# Reshaping a nanobody against a ferric iron ABC transporter

A phenylalanine on a β-strand marks the site studied here, on a ferric iron ABC transporter from Pseudomonadota. Around it lie small hydrophobic side chains, glutamines and arginines. The binder is a 120-residue nanobody.

Target sequence: MDEPFSALDTGLRAATRKATADLLAQAGVASILVTHDQNEALSFASQVAVMRQGRFAQVGTPYEVYSRPVDEETALFLGDALVLPAELRGGRARCAIGEISTDDPHAVGQGRVMLRPEQLVISPSPADGQPLTVRDVDFSGHLSTLTLAMPGQGEPLIVKTVSRQLWRPGAAVRIEVVGEARVFAR

Starting nanobody: EVQLAESGGGLVEPGGSLRLSCAASGRNFSTYLFGWGRQAPGKQRELVATIFSNGNTNYVDSVKGRFTISRDNAKNTVYLQMNSLKPEDTAVYYCNALRTDRDGRNYDSWGQGTQVTVSS

Numbering runs sequentially along each chain, without an antibody scheme. Every structure and outcome comes from prediction, and none from an assay. Substitutions are always in the binder, and each mutant is built on and compared with the incumbent, the best design so far.

## Mutant 1: Leu33Pro + Leu98Phe + Asp108Ser

Binder Leu33 (CDR1) and Leu98 (CDR3) both rest on target Phe56 and Val59, and Leu98 also meets Gln58. Binder Asp108 (CDR3) grazes target Arg55. Computationally, this mutant binds far less favorably than the incumbent. No reliable pose emerges. Disturbing both leucines may spoil the hydrophobic packing, but no single substitution can be blamed.

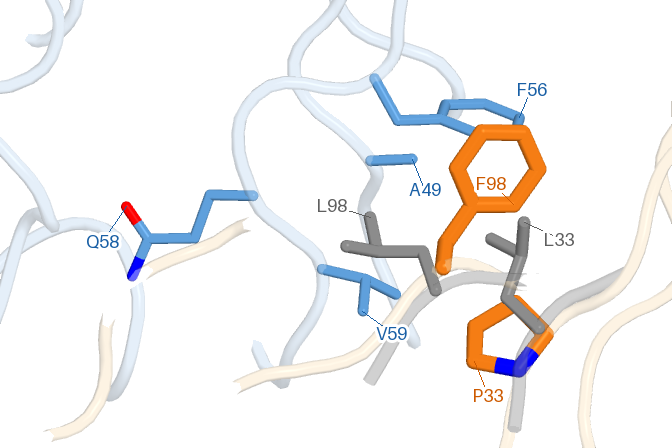
Leu98Phe and Leu33Pro overlaid on the earlier pose near target Phe56 and Val59, with old side chains gray, new ones orange and target residues blue. Dashes in these pictures mark polar contacts in a single prediction; the text counts only contacts that most of the models share.

## Mutant 2: Asp103Arg

Binder Asp103 (CDR3) forms a salt bridge with target Arg68 and a backbone hydrogen bond to Arg182. With arginine here, the nanobody is predicted to bind more readily and becomes the incumbent. The backbone bond survives and the salt bridge goes, so these contacts do not explain the gain.

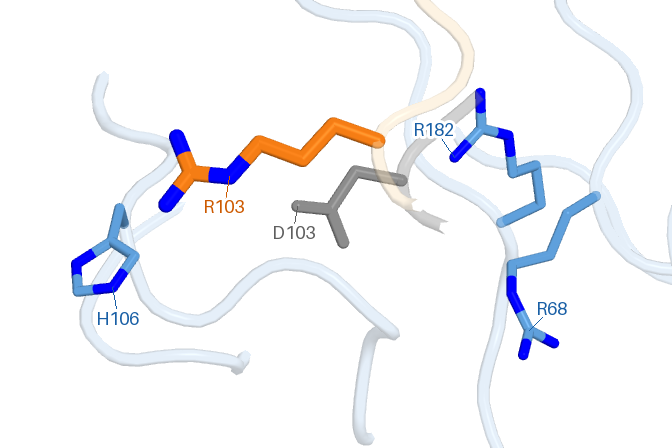
Asp103Arg with target Arg68, His106 and Arg182.

## Mutant 3: Ser53Asp + Gly104Leu + Asn106Arg

Binder Ser53 (CDR2) hydrogen-bonds to target Gln47. In CDR3, Gly104 brushes target Val70 and Arg182, and Asn106 bonds to the backbone of target Ala57. These substitutions severely undermine the predicted interaction. The model finds no convincing pose, perhaps because larger or charged groups disrupt these close polar contacts.

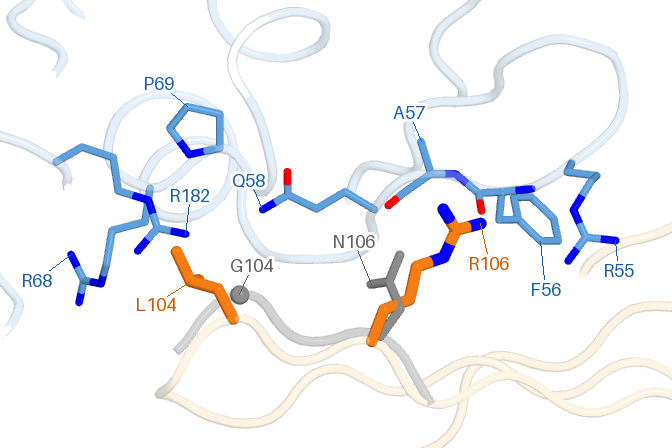
Gly104Leu and Asn106Arg overlaid on the earlier pose near target Ala57, Arg68 and Arg182.

## Mutant 4: Leu33Trp

Tryptophan replaces the binder leucine lying against target Phe56 and Val59. In predicted binding, this mutant greatly underperforms the incumbent. It has no dependable pose, which suggests that the indole ring is too bulky for the space.

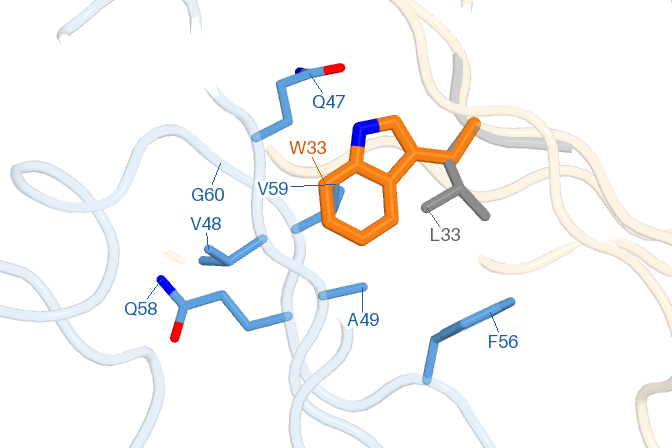
Leu33Trp overlaid on the earlier pose near target Ala49, Phe56 and Val59.

## Mutant 5: Asn56Tyr

Binder Asn56 (CDR2) leans on target Thr35. The computed verdict on tyrosine is no real difference, and the incumbent stays. The ring touches target Val34 as well as Thr35, so there seems to be room here but little reward for filling it.

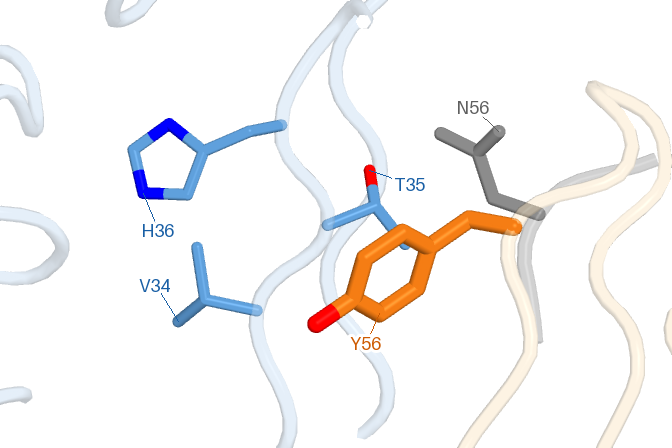
Asn56Tyr with target Val34, Thr35 and His36.

## Mutant 6: Leu33Pro

Proline alone now replaces the binder leucine that contacts target Phe56 and Val59. In the model, the mutant binds far less favorably than the incumbent, with no trustworthy pose. Proline lacks a backbone NH and restricts the chain, so it may distort the end of CDR1. This substitution could by itself account for Mutant 1.

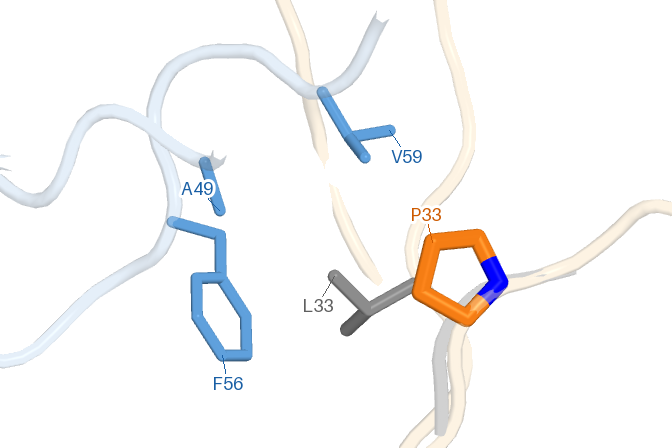
Leu33Pro overlaid on the earlier pose near target Ala49, Phe56 and Val59.

## Mutant 7: Ser53Thr + Asn58Tyr + Thr100Ser

Binder Ser53 bonds to target Gln47, and Asn58 (CDR2) touches target Leu33. Binder Thr100 (CDR3) packs against target Gln58 and Val59 and bonds to the latter's backbone. The altered nanobody is expected to bind less readily.

Tyr58 extends to target Ala21 and Leu23, but Thr53 keeps only one of two bonds to Gln47, and Ser100 loses Gln58. Binder Phe52 also shifts from target Val48 and Val59 toward Ala21. The new contacts apparently fail to repay these losses.

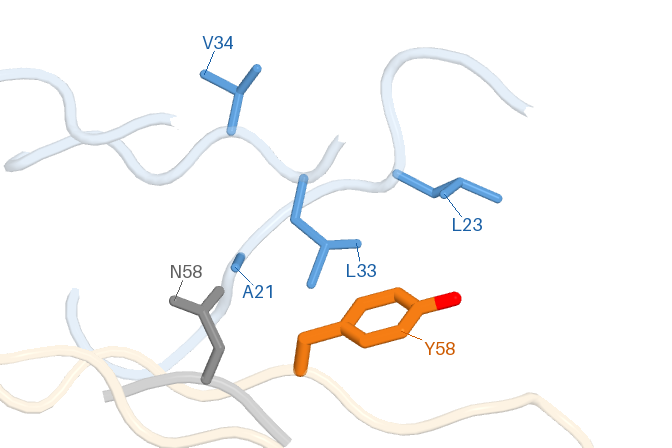
Asn58Tyr with target Ala21, Leu23 and Leu33.

## Mutant 8: Asn56Pro + Thr100Asn + Arg103Glu

Binder Asn56 contacts target Thr35, Thr100 sits on Gln58 and Val59, and the backbone of Arg103 bonds to Arg182. With all three replaced, the modelled interaction is badly undermined. No credible pose results. Proline may strain CDR2 and asparagine may pack less well than threonine, but the effects cannot be separated.

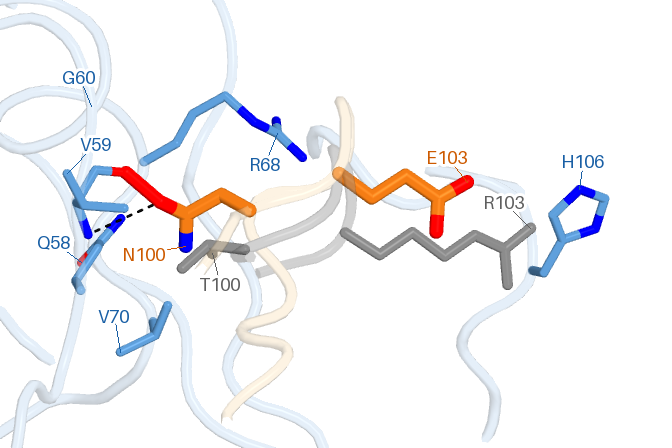
Thr100Asn and Arg103Glu with target Gln58, Val59 and Arg68.

## Mutant 9: Gly104Asp

Binder Gly104 makes only glancing contact with target Val70 and Arg182. The aspartate mutant's computed binding falls far short of the incumbent's. Despite the nearby target arginines, no reliable pose forms. The loop may need backbone angles or a close approach that glycine allows.

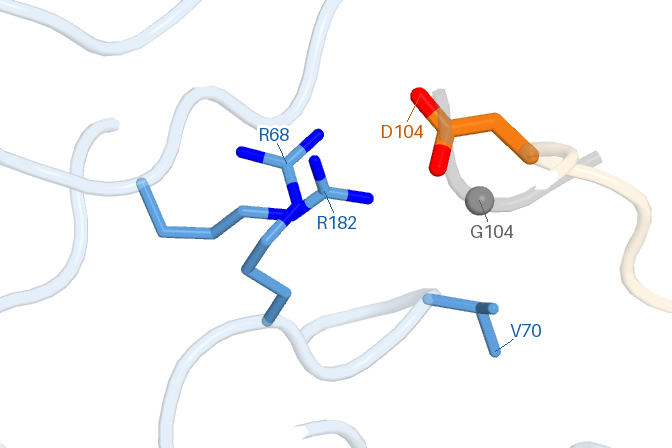
Gly104Asp with target Arg68, Val70 and Arg182.

## Mutant 10: Asp108Glu

In the incumbent, binder Asp108 forms a salt bridge with target Arg55. The prediction for glutamate is better binding, making this the new incumbent. The bridge persists, while binder Phe52 loses its contact with target Val48. The extra methylene may let the charges pair more comfortably, although no new contact confirms this.

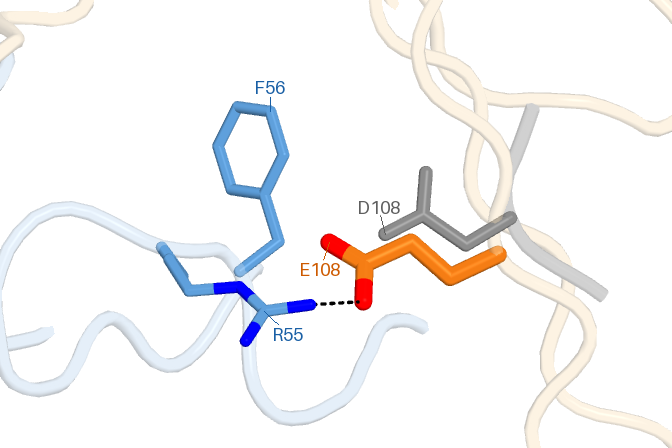
Asp108Glu with target Arg55 and Phe56.

## Mutant 11: Phe52Tyr + Asn54Asp + Gly104Ser

Binder Phe52 (CDR2) covers target Thr35, Gln47, Ala49 and Val59. Binder Asn54 skims target Thr35, Ala45 and Gln47, while Gly104 skims Arg68, Val70 and Arg182. Computationally, the mutant binds much less favorably than the incumbent.

Tyr52 and Ser104 add hydrogen bonds to the backbones of target Ala49 and Arg68, respectively. However, binder Arg103 loses its bond to target Arg182, and binder Thr50 leaves target Leu33. Replacing the glycine is a plausible cause, given Mutant 9, but is not isolated here.

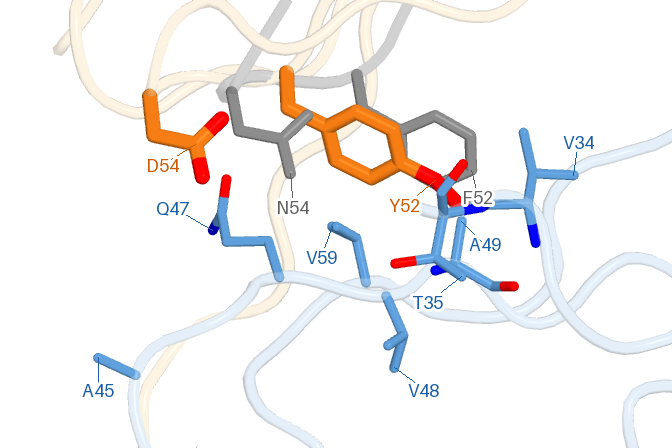
Phe52Tyr and Asn54Asp with target Thr35, Gln47 and Ala49.

## Mutant 12: Asn56Gln + Tyr59Phe + Glu108Ser

Binder Asn56 touches target Thr35 and bonds to the backbone of His36. Binder Tyr59 (CDR2) has no lasting target contact, and Glu108 pairs with target Arg55. The resulting nanobody is predicted to bind less readily. Gln56 keeps its contacts and adds a bond to Thr35, Phe59 stays out of the interface, and Ser108 disengages. The missing salt bridge is the likeliest explanation.

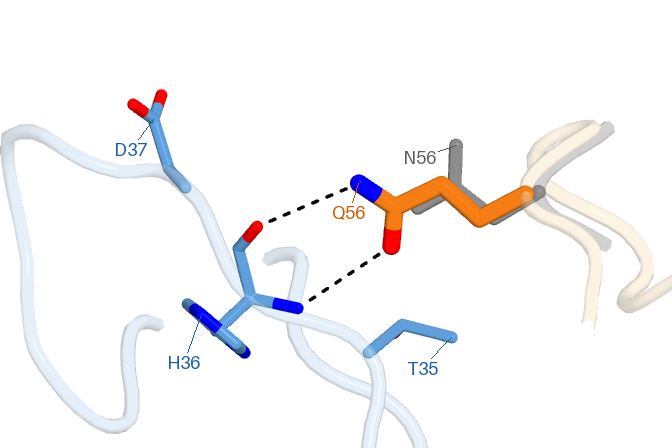
Asn56Gln with target Thr35, His36 and Asp37.

## Mutant 13: Phe52Leu

Leucine replaces the binder ring spanning target Thr35, Gln47, Ala49 and Val59. This substitution sharply weakens the predicted interaction. No convincing pose remains, suggesting that with its present neighbors the smaller side chain cannot fill the ring's place.

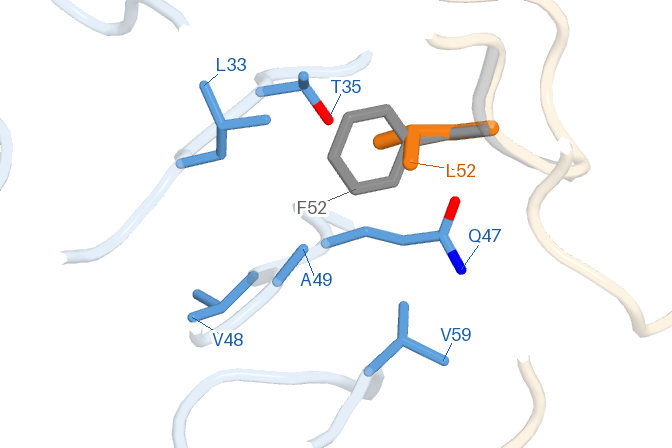
Phe52Leu overlaid on the earlier pose near target Thr35, Gln47, Ala49 and Val59.

## Mutant 14: Asn56Arg + Thr100Asp + Arg103Thr

Binder Asn56 engages target Thr35 and His36, and Thr100 engages Gln58 and Val59. Binder Arg103 bonds to target Arg182 and, in this incumbent, forms a salt bridge with target Asp104. In modelled binding, the mutant underperforms the incumbent by a wide margin.

Arg56 bonds to the backbone of target Val34, and Thr103 lacks the salt bridge. Asp100 loses the backbone bond to target Val59 and sits near target Glu64, where repulsion is likely. Binder Leu33 and Phe52 both lose Val59, so the hydrophobic packing may suffer too.

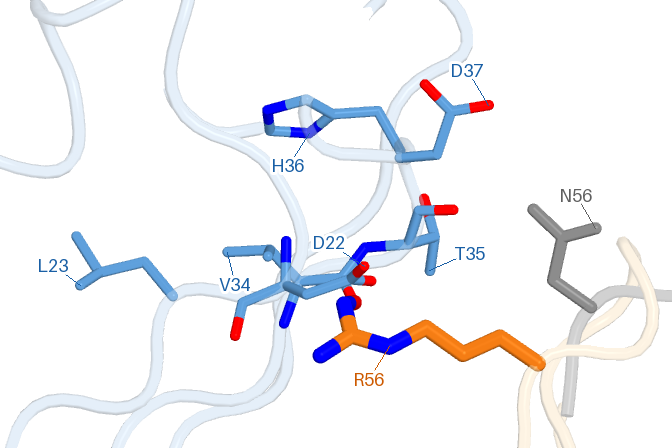
Asn56Arg with target Val34, Thr35 and His36.

## Mutant 15: Asn28Gly + Leu33Ala + Phe52Leu

Binder Asn28 (CDR1) has no persistent target contact. Binder Leu33 lies on target Phe56 and Val59, and Phe52 on Thr35, Gln47, Ala49 and Val59. The computed verdict is better binding, and this mutant becomes the incumbent.

Gly28 stays clear of the target, and Ala33 retains both contacts. Leu52 trades Ala49 and Val59 for target Val48 and Phe56, and binder framework Leu47 gains a backbone-to-backbone hydrogen bond with target Gly54. Since Phe52Leu alone fares so poorly, its effect depends on the accompanying substitutions. Shrinking positions 33 and 52 together may let the surfaces settle closer, though a role for Gly28 cannot be excluded.

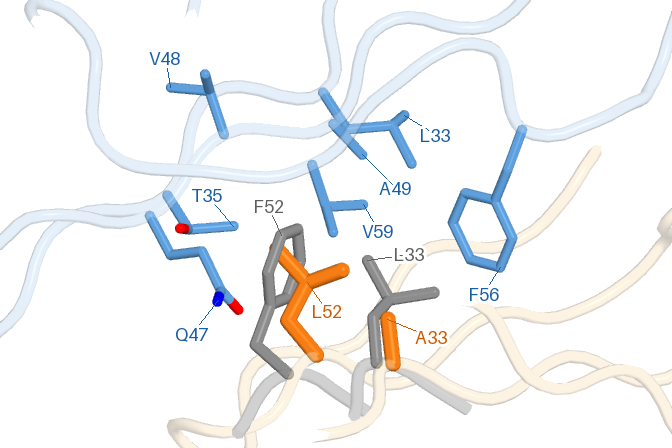
Phe52Leu and Leu33Ala with target Gln47, Val48, Phe56 and Val59.

## What the target asks of a binder

The best design is Mutant 15, carrying Asn28Gly + Leu33Ala + Phe52Leu + Asp103Arg + Asp108Glu. It is predicted to bind far better than the starting nanobody, with moderate confidence in the modelled interface.

Final nanobody: EVQLAESGGGLVEPGGSLRLSCAASGRGFSTYAFGWGRQAPGKQRELVATILSNGNTNYVDSVKGRFTISRDNAKNTVYLQMNSLKPEDTAVYYCNALRTDRRGRNYESWGQGTQVTVSS

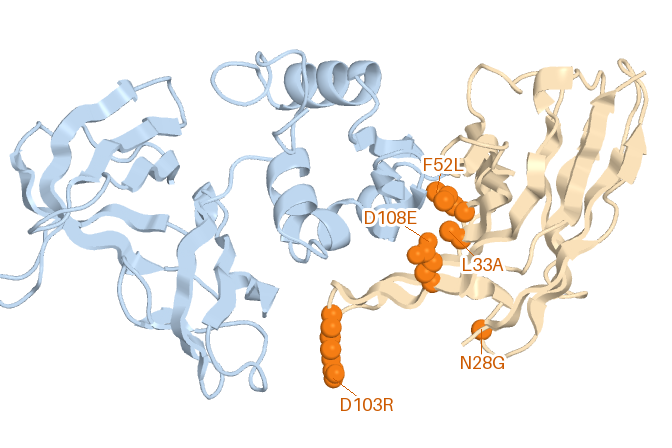
The final complex, with the target pale blue, the binder pale orange and side chains that differ from the start as orange spheres.

The predictions favor compact, largely hydrophobic packing around target Phe56 and Val59, supplied by binder Ala33, Leu47, Thr50, Leu52 and Leu98, with framework Trp110 against target Arg55. Positions 33 and 52 are best chosen together. Small polar residues complete the interface: binder Ser53 bonds to target Gln47, while Thr100 and Asn106 bond to the backbones of Val59 and Ala57. Binder position 56 accepts tyrosine without benefit.

In CDR3, the models favor arginine over aspartate at 103 and glycine at 104, both backbones bonding to target Arg182. They also prefer glutamate at 108, although its salt bridge is not among the final design's steady contacts. They disfavor proline or tryptophan at 33, Phe52Leu on its own, aspartate at 104 and, less certainly, any other side chain there or an acid at 100 near target Glu64.